# Shaping a minibinder for UPF0248 protein SSO2687

The target is UPF0248 protein SSO2687 from Sulfolobaceae, or possibly one domain of it: MKIKDAINRVRWKYKEKIDDYVIVIKDKLTETGLKEIPFTDIYTVDNNYLYLKGEDTIIPLHRVLMIRRKSDDALIWKRGD

The starting design is a 90-residue minibinder: NKERRRYKRILAKLKKILKEGKKIENKIKTGSESIKSIKKQFEKLKKIDVPTEDEVEDVSGEEDSDLLNMVKSYHKMVRKLFFKINKLLQ

Predicted complex (target, then binder):
Amino acid sequence: MKIKDAINRVRWKYKEKIDDYVIVIKDKLTETGLKEIPFTDIYTVDNNYLYLKGEDTIIPLHRVLMIRRKSDDALIWKRGD
Amino acid sequence: NKERRRYKRILAKLKKILKEGKKIENKIKTGSESIKSIKKQFEKLKKIDVPTEDEVEDVSGEEDSDLLNMVKSYHKMVRKLFFKINKLLQ
């Protein structure tokens, strides 16, 4: 499943509990090399970019590594190669 | 040297993206083309990979700060323009 479709599936399927979900990306500036983006920060997604609320931040979708549920640390989606 | 050439390539790419993106924005504002045609043009523009913020940060202190600041400035302008176009085409 493509990352855009996975993101949109989570936004639709888990709409009422969306604050429990995060997107994990690579980020050279953090100690772990990873950054978590809450789904509540997402303005929209297209074929190439994730657009974040409140700022003019865009994130290339190929930077997304996985989608996690915070409450149980479940792996919802993982980049398959 | 090597880092300077890399930032110059990024800057040139960002300037090109910004120029083409401003043409798209102007077409939306003036209504000079169909929305369907404009959406196709934006899809093609988005295929050019915009560097992530971490790719334009953290120079080891050897690079000309003016070049780096210019790269960061153009990067910000491109991000704002993409957001604006996306909102206008919704």
């Amino acid at each position: 499943m493509k990352i855009k479709d996975a993101i949109n599936r989570v936004r639709w399927k888990y709409k009422e509990k969306i604050d429990d979900y995060v997107i994990v990306i690579k980020d050279k500036l953090t100690e772990t090399g990873l950054k978590e983006i809450p789904f509540t920060d997402i303005y929209t997604v297209d074929n190439n970019y994730l657009y974040l609320k409140g700022e003019d931040t865009i994130i290339p979708l190929h930077r997304v590594l996985m989608i996690r549920r915070k409450s149980d640390d479940a792996l919802i989606w993982k980049r398959g190669d | 040297n090597k880092e300077r050439r890399r930032y110059k390539r990024i800057l040139a790419k960002l300037k090109k993206i910004l120029k083409e993106g401003k043409k798209i924005e102007n077409k939306i504002k003036t209504g000079s083309e169909s929305i369907k045609s404009i959406k196709k043009q934006f899809e093609k523009l988005k295929k050019i990979d915009v560097p992530t913020e971490d790719e334009v940060e953290d120079v080891s202190g050897e690079e000309d700060s003016d070049l780096l600041n210019m790269v960061k400035s153009y990067h910000k302008m491109v991000r704002k323009l993409f957001f604006k176009i996306n909102k206008l085409l919704q």

The target's site has strands that present Tyr43, Tyr49, Tyr51, Ile58 and Pro60 for packing. Its loops carry Lys28, Leu29 and the acidic Asp27, Asp46, Glu55 and Asp56, while His62 and Arg63 are helical. The binder meets this surface mainly with its second and third helices.

All structures and binding effects described here are computed, and none is measured. Each variant mutates the binder, starting from the working design, which is the best one so far.

## The strand tyrosines and the acidic loops

What happens with leucine in place of Lys46, glutamate in place of Asp49 and arginine in place of Asn86? On helix 2, Lys46 forms a salt bridge with target Asp46, and Asp49 hydrogen-bonds to target His62. On helix 3, Asn86 rests against target Tyr51.

Prediction: The variant underperforms in silico, and its placement on the target is uncertain. Leucine cannot keep the salt bridge, which may contribute.

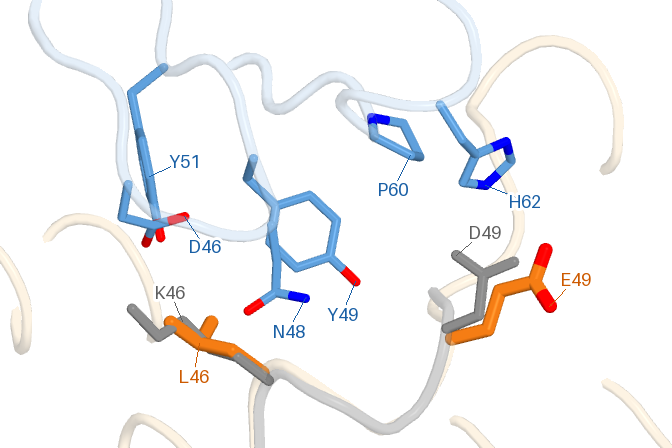
Leucine in place of Lys46 and glutamate in place of Asp49, with old side chains gray, new ones orange, and target residues including Asp46 and His62 blue. Here and below, any dashes link polar atoms that lie close in one sampled model; the text counts only contacts that most of the models share.

How does helix 3 take valine in place of Lys80, proline in place of Phe82 and serine in place of Asn86? Lys80 touches target Asp56, Phe82 covers target Tyr49 and Ile58, and Asn86 meets target Tyr51.

Prediction: Predicted affinity falls sharply, and no reliable complex emerges. Proline, which disrupts helices, is a plausible culprit.

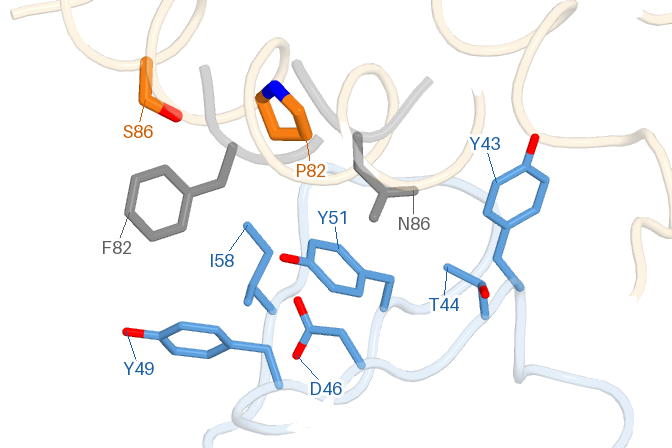
Proline in place of Phe82 and serine in place of Asn86, with target Tyr49, Tyr51 and Ile58.

What about aspartate in place of Glu43 on helix 2 and glutamate in place of Arg79 on helix 3? Glu43 hydrogen-bonds to target Asn47, while Arg79 bonds to the backbone of target Asp56 and touches target Ile58.

Prediction: The calculation strongly favors this pair, which enters the working design. Glu79 hydrogen-bonds to the backbone of target Ile58, binder Lys76 gains a bond to the backbone of target Glu55, and Asp43 only grazes target Asn48. The new bonds probably help, although neither mutation is tested alone.

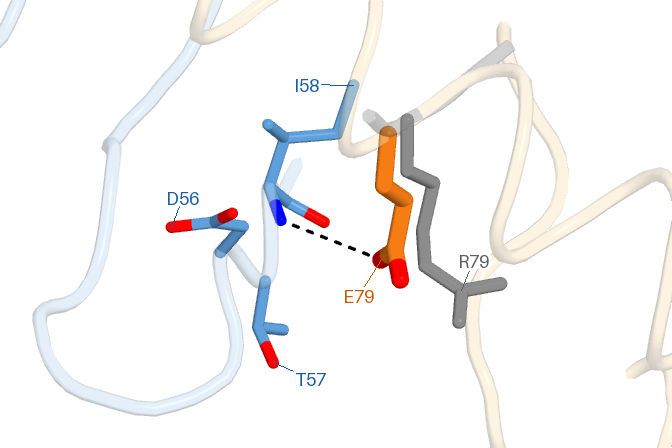
Glutamate in place of Arg79, with target Asp56, Thr57 and Ile58.

## Helix 2 along target Tyr49

What follows from leucine in place of Lys47 and tyrosine in place of Val50? Lys47 skims target Asn48. Val50 lies against target Tyr49 and Ile58, its backbone hydrogen-bonded to that tyrosine.

Prediction: Predicted affinity is much lower. The new ring touches target Tyr49, but the backbone bond disappears, as does one from binder Ile48. Leu47 remains peripheral, so the bulk at position 50 may be displacing the helix.

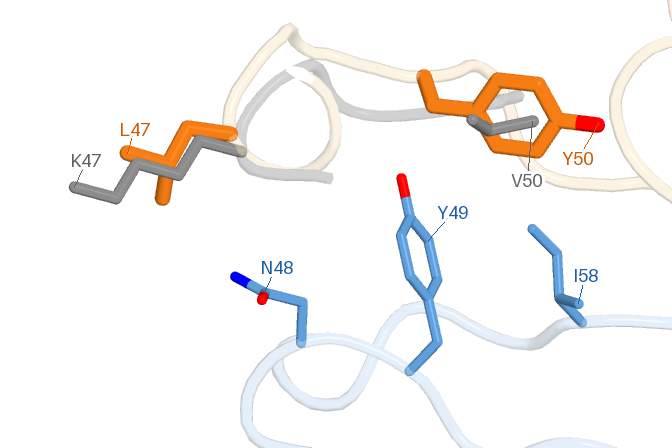
Tyrosine in place of Val50 and leucine in place of Lys47, with target Asn48, Tyr49 and Ile58.

How does the binder fare with glycine in place of Asp49, glutamate in place of Asp54 and tryptophan in place of Phe83? Asp49 bonds to target His62, and Asp54 lies along target Asp27, Lys28 and Leu29. On helix 3, Phe83 nestles among target Tyr43, Tyr51, Leu52 and Asp56 through Ile58.

Prediction: The combination is predicted to be very damaging. Gly49 loses target His62, and Trp83 loses target Thr57 and Ile58. New links from Glu54 to target Arg63 and from Trp83 to the backbone of target Leu52 apparently cannot compensate.

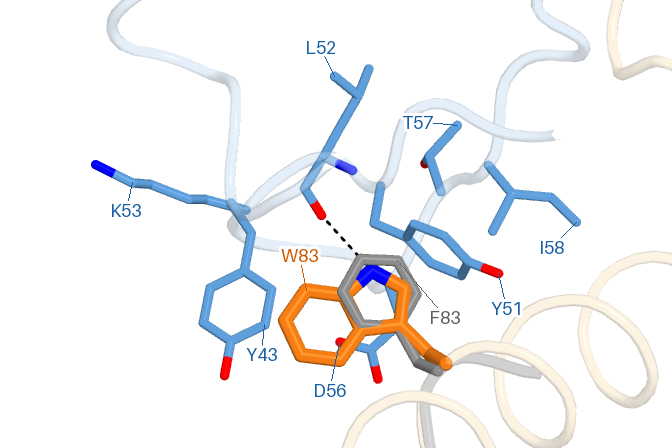
Tryptophan in place of Phe83, with target Tyr43, Tyr51 and Leu52.

What does leucine in place of Asp49 do by itself, given the aspartate's hydrogen bond to target His62?

Prediction: Predicted affinity rises greatly, and leucine joins the working design. It settles against target Tyr49 as helix 2 rearranges its contacts: binder Asp54 now bonds to target His62, and binder Glu53 reaches target Pro60 and Arg63. Leucine probably suits both the aromatic neighbor and the helix better than aspartate does.

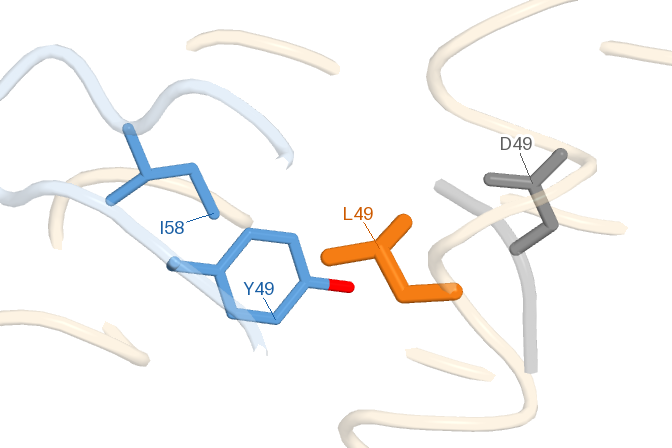
Leucine in place of Asp49, with target Tyr49 and Ile58 and the old binder superimposed on the new pose.

What comes of glutamine in place of Lys46, aspartate in place of Glu57 and valine in place of Asn86? Lys46 and Glu57 form salt bridges with target Asp46 and Arg63 respectively, and Asn86 touches target Tyr51.

Prediction: Predicted affinity is about the same, so the working design stands. Gln46 hydrogen-bonds to target Asp46, Asn48 and Tyr51, while the shorter Asp57 lacks the salt bridge and Val86 keeps the existing contact. Gains and losses may cancel.

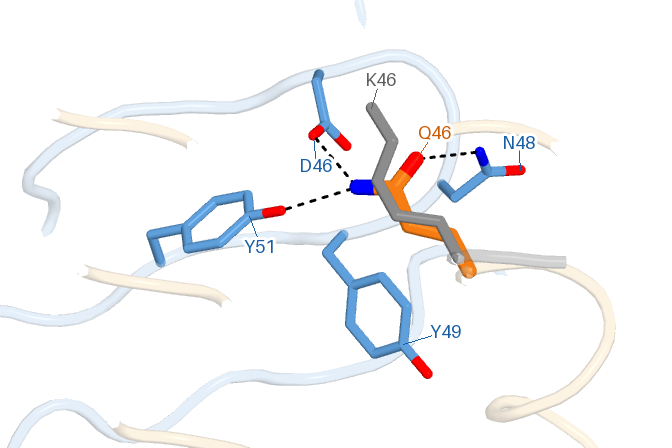
Glutamine in place of Lys46, with target Asp46, Asn48, Tyr49 and Tyr51.

## Helix 3 against target Tyr51 and Ile58

What is the effect of valine in place of Lys47, valine in place of Gly61 and arginine in place of Phe83? Lys47 brushes target Asn48, the loop residue Gly61 brushes target Leu29, and Phe83 now sits among target Tyr43, Tyr51, Leu52 and Asp56.

Prediction: The variant is heavily disfavored by the calculation. Both valines make little contact. Arg83 bonds to the backbone of target Leu52 but leaves target Tyr43, and Glu79 loses its hydrogen bond. Lost aromatic packing is a likely cost.

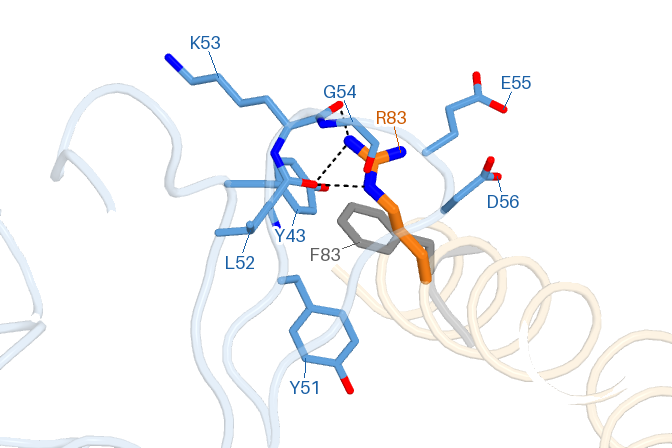
Arginine in place of Phe83, with target Tyr43, Tyr51, Leu52 and Lys53.

How about tyrosine in place of Glu79 and valine in place of Phe82? Glu79 bonds to the backbone of target Ile58, and Phe82 spans target Tyr49 and Ile58.

Prediction: This pair underperforms by a wide margin in silico. Tyr79 lies along target Asp56 through Ile58 without the hydrogen bond, Val82 no longer reaches target Tyr49, and binder Lys76 loses its bond. Either mutation could be responsible.

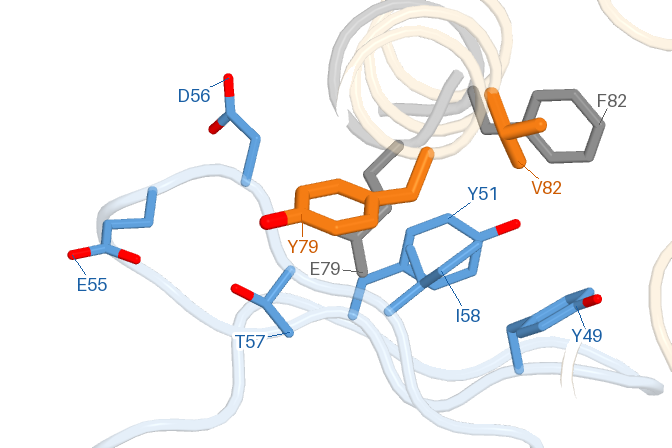
Tyrosine in place of Glu79 and valine in place of Phe82, with target Tyr49, Asp56 and Ile58.

What happens with aspartate in place of Glu57 and aspartate in place of Phe83? Glu57 pairs with target Arg63, while Phe83 contacts target Tyr43, Tyr51, Leu52 and Asp56.

Prediction: Predicted affinity falls steeply, with no dependable pose to inspect. A carboxylate at position 83 would plausibly sacrifice packing and repel target Asp56.

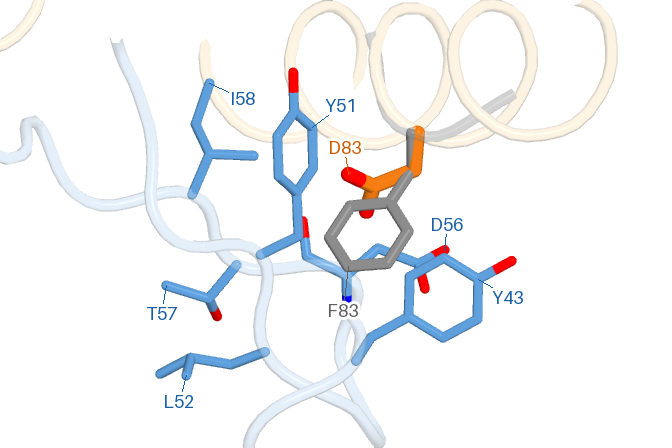
Aspartate in place of Phe83, overlaid on the earlier design's pose with target Tyr43, Tyr51 and Asp56.

What results from methionine in place of Leu49, histidine in place of Phe83 and valine in place of Lys87? All three originals touch target tyrosines: Leu49 meets Tyr49, Phe83 meets Tyr43 and Tyr51, and Lys87 meets Tyr43.

Prediction: The calculation strongly disfavors the variant. His83 and Val87 keep those tyrosine contacts, but Met49 scarcely reaches its partner. Looser packing there, or histidine's greater polarity, may explain the result.

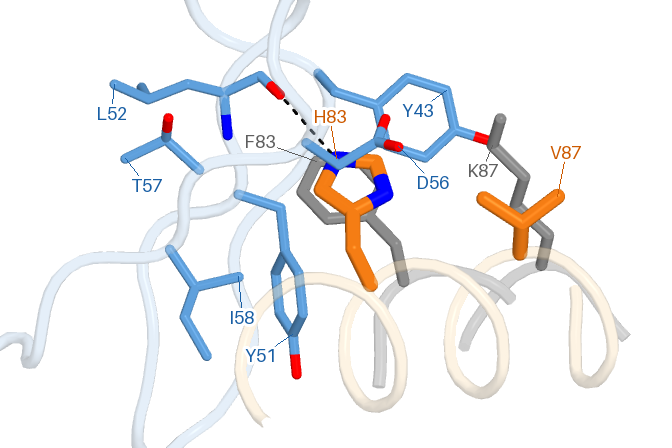
Histidine in place of Phe83 and valine in place of Lys87, with target Tyr43, Tyr51 and Leu52.

What does glutamine in place of Glu79 change, where the glutamate bonds to the backbone of target Ile58?

Prediction: The mutation is predicted to be tolerated, with no clear gain, and is not carried forward. Gln79 preserves the bond, suggesting that reach and hydrogen bonding matter more here than negative charge.

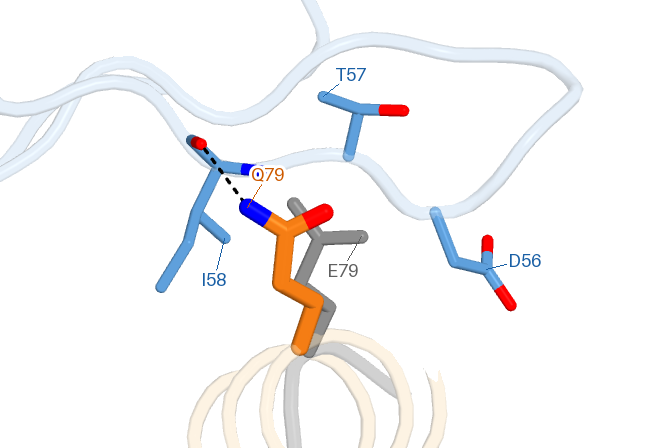
Glutamine in place of Glu79, with target Asp56, Thr57 and Ile58.

And tyrosine in place of Phe82, whose ring rests on target Tyr49 and Ile58?

Prediction: Predicted affinity is lower. Tyr82 keeps both partners, so the contacts do not explain the decline.

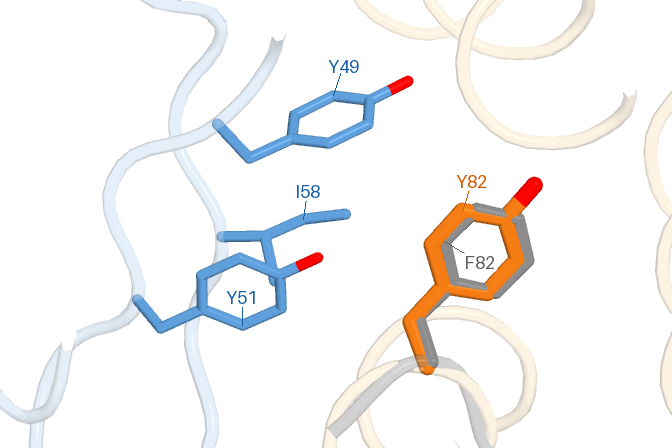
Tyrosine in place of Phe82, with target Tyr49, Tyr51 and Ile58.

How do leucine in place of Ser60 and serine in place of Glu79 fare? Ser60, at the end of helix 2, grazes target Leu29, and Glu79 holds the backbone of target Ile58.

Prediction: They underperform in silico. Leu60 makes fuller contact with target Leu29, but Ser79 hardly reaches the target and binder Lys76 loses its bond. Serine is probably too short to do glutamate's job.

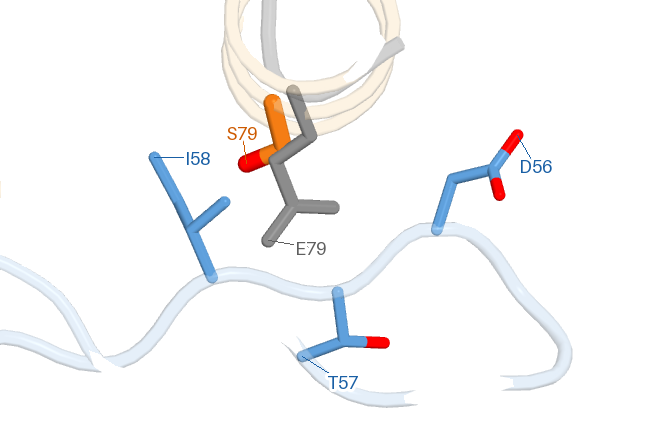
Serine in place of Glu79, with target Asp56, Thr57 and Ile58.

What about aspartate in place of Glu79 and methionine in place of Phe83? The originals engage the target's Ile58 backbone and its patch around Tyr43 and Tyr51, respectively.

Prediction: The pair is disfavored by the calculation. Asp79 touches target Ile58 without bonding, and Met83 retains only target Tyr51 and Asp56. Shorter reach and reduced packing may both contribute.

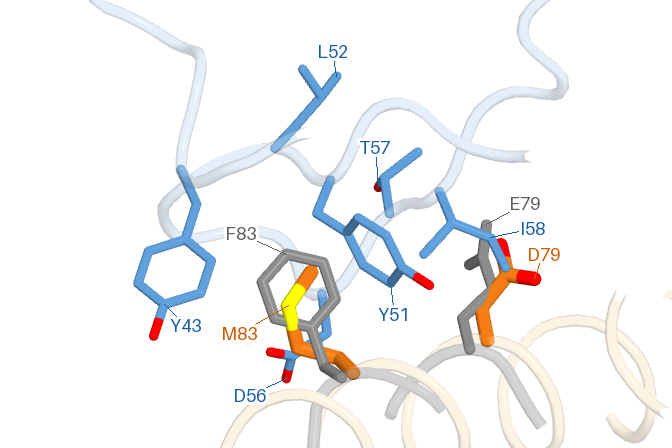
Methionine in place of Phe83 and aspartate in place of Glu79, with target Tyr51, Asp56 and Ile58.

## Around target Tyr49, Pro60 and Arg63

What follows from arginine in place of Glu53 on helix 2? The glutamate leans on target Pro60, and its backbone bonds to target Arg63.

Prediction: Predicted affinity falls. Arg53 still touches target Pro60 but loses the bond and brings its positive charge close to target Arg63, which likely repels it.

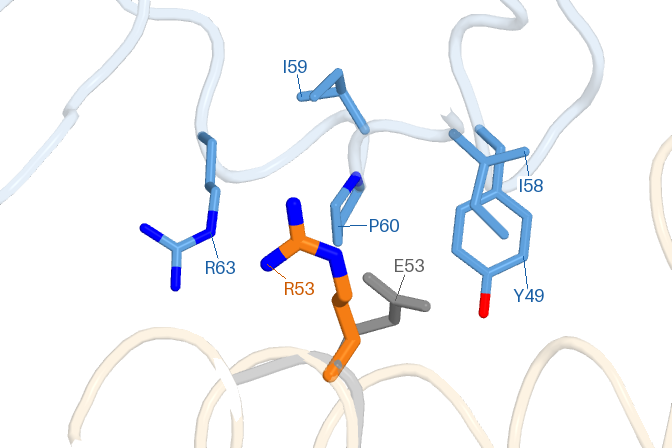
Arginine in place of Glu53, with target Pro60 and Arg63.

How does the design respond to tyrosine in place of Leu49, tyrosine in place of Lys80 and lysine in place of Phe83? Leu49 meets target Tyr49, Lys80 forms a salt bridge with target Asp56, and Phe83 lies against target Tyr43 and Tyr51.

Prediction: The set is predicted to be severely damaging, and the binding geometry is unresolved. Removing both the salt bridge and the phenylalanine ring is a possible cause.

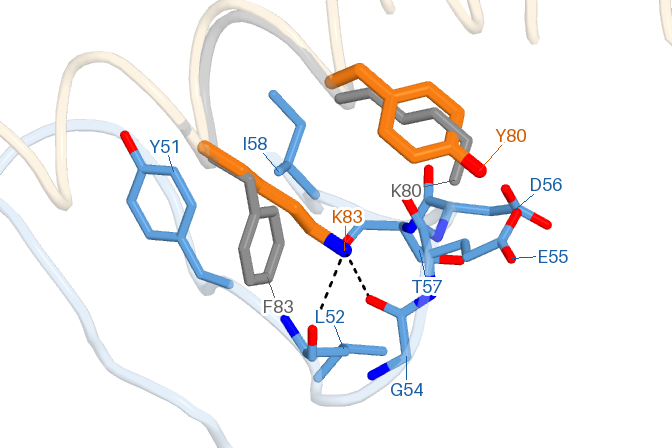
Lysine in place of Phe83 and tyrosine in place of Lys80, overlaid on the earlier design's pose with target Tyr51 and Asp56.

What comes of glutamine in place of Lys46, glutamine in place of Glu53 and leucine in place of Gly61? Lys46 pairs with target Asp46, Glu53 contacts target Pro60 and Arg63, and Gly61 skims target Leu29.

Prediction: The variant outperforms the working design in silico and replaces it. Gln46 hydrogen-bonds to target Asp46, Asn48 and Tyr51. Gln53 bonds to target Tyr49 and the backbone of target Ile58, while Leu61 rests against target Leu29. Amides can both donate and accept hydrogen bonds, which may suit these mixed surroundings, but no single mutation can take the credit.

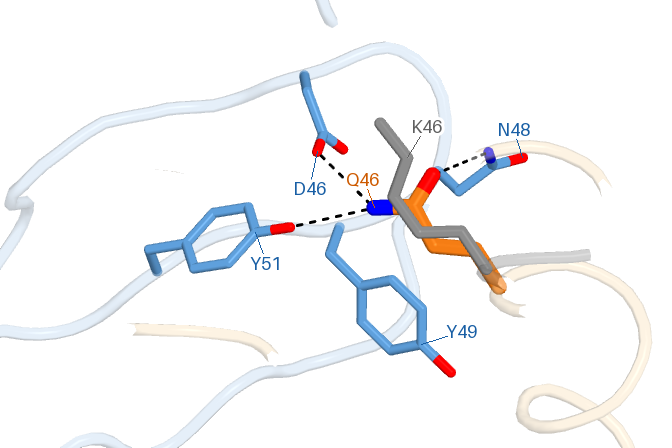
Glutamine in place of Lys46, with target Asp46, Asn48, Tyr49 and Tyr51.

What happens with arginine in place of Gln53 and arginine in place of Glu57? Gln53 bonds to target Tyr49 and Ile58, while Glu57 bonds to the backbone of target Lys28 and pairs with target Arg63.

Prediction: Predicted affinity is far lower, and the binder cannot be placed with confidence. Repulsion from target Lys28 and Arg63 is a reasonable inference.

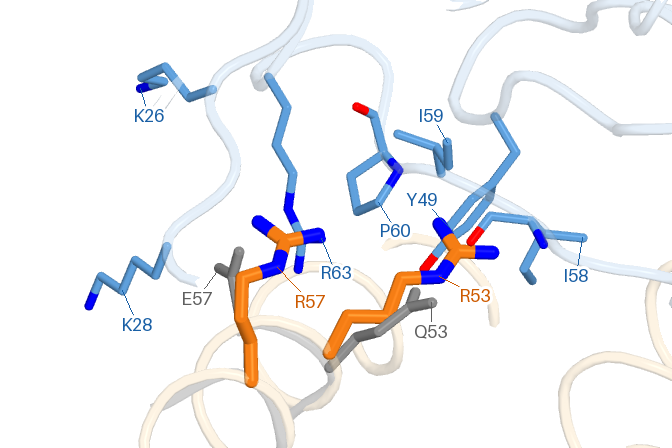
Arginine in place of both Glu57 and Gln53, overlaid on the earlier design's pose with target Lys28, Pro60 and Arg63.

## The whole interface

The best design overall carries the mutations to Asp43, Gln46, Leu49, Gln53, Leu61 and Glu79. Its interface is confidently modelled, and its predicted affinity is far higher than that of the starting design.

Its sequence is: NKERRRYKRILAKLKKILKEGKKIENKIKTGSESIKSIKKQFDKLQKILVPTQDEVEDVSLEEDSDLLNMVKSYHKMVEKLFFKINKLLQ

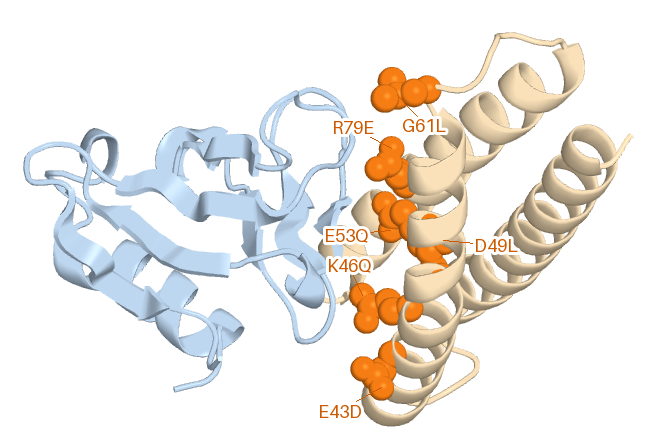
The final complex, with the target pale blue, the binder pale orange and side chains that differ from the start as orange spheres.

On binder helix 3, the predictions favor phenylalanine at position 83, against target Tyr43 and Tyr51. Every variant replacing it underperforms, though always with other mutations present. Position 82 prefers phenylalanine even to tyrosine. Position 79 suits glutamate or glutamine, both long enough to hydrogen-bond to the backbone of target Ile58.

On helix 2, the clearest predicted gain is leucine at position 49 against target Tyr49, with a compact valine retained beside it at 50. Glutamines at 46 and 53 and a loop leucine at 61 are favored as a group. Acidic side chains at 54, 57 and 58 complement target Arg63 and Lys28.

The predictions argue against positive charge near target Arg63. With less certainty, since these mutations come in combinations, they also discourage a bulky ring at binder position 50, short side chains at 79, proline at 82 and charged residues at 83.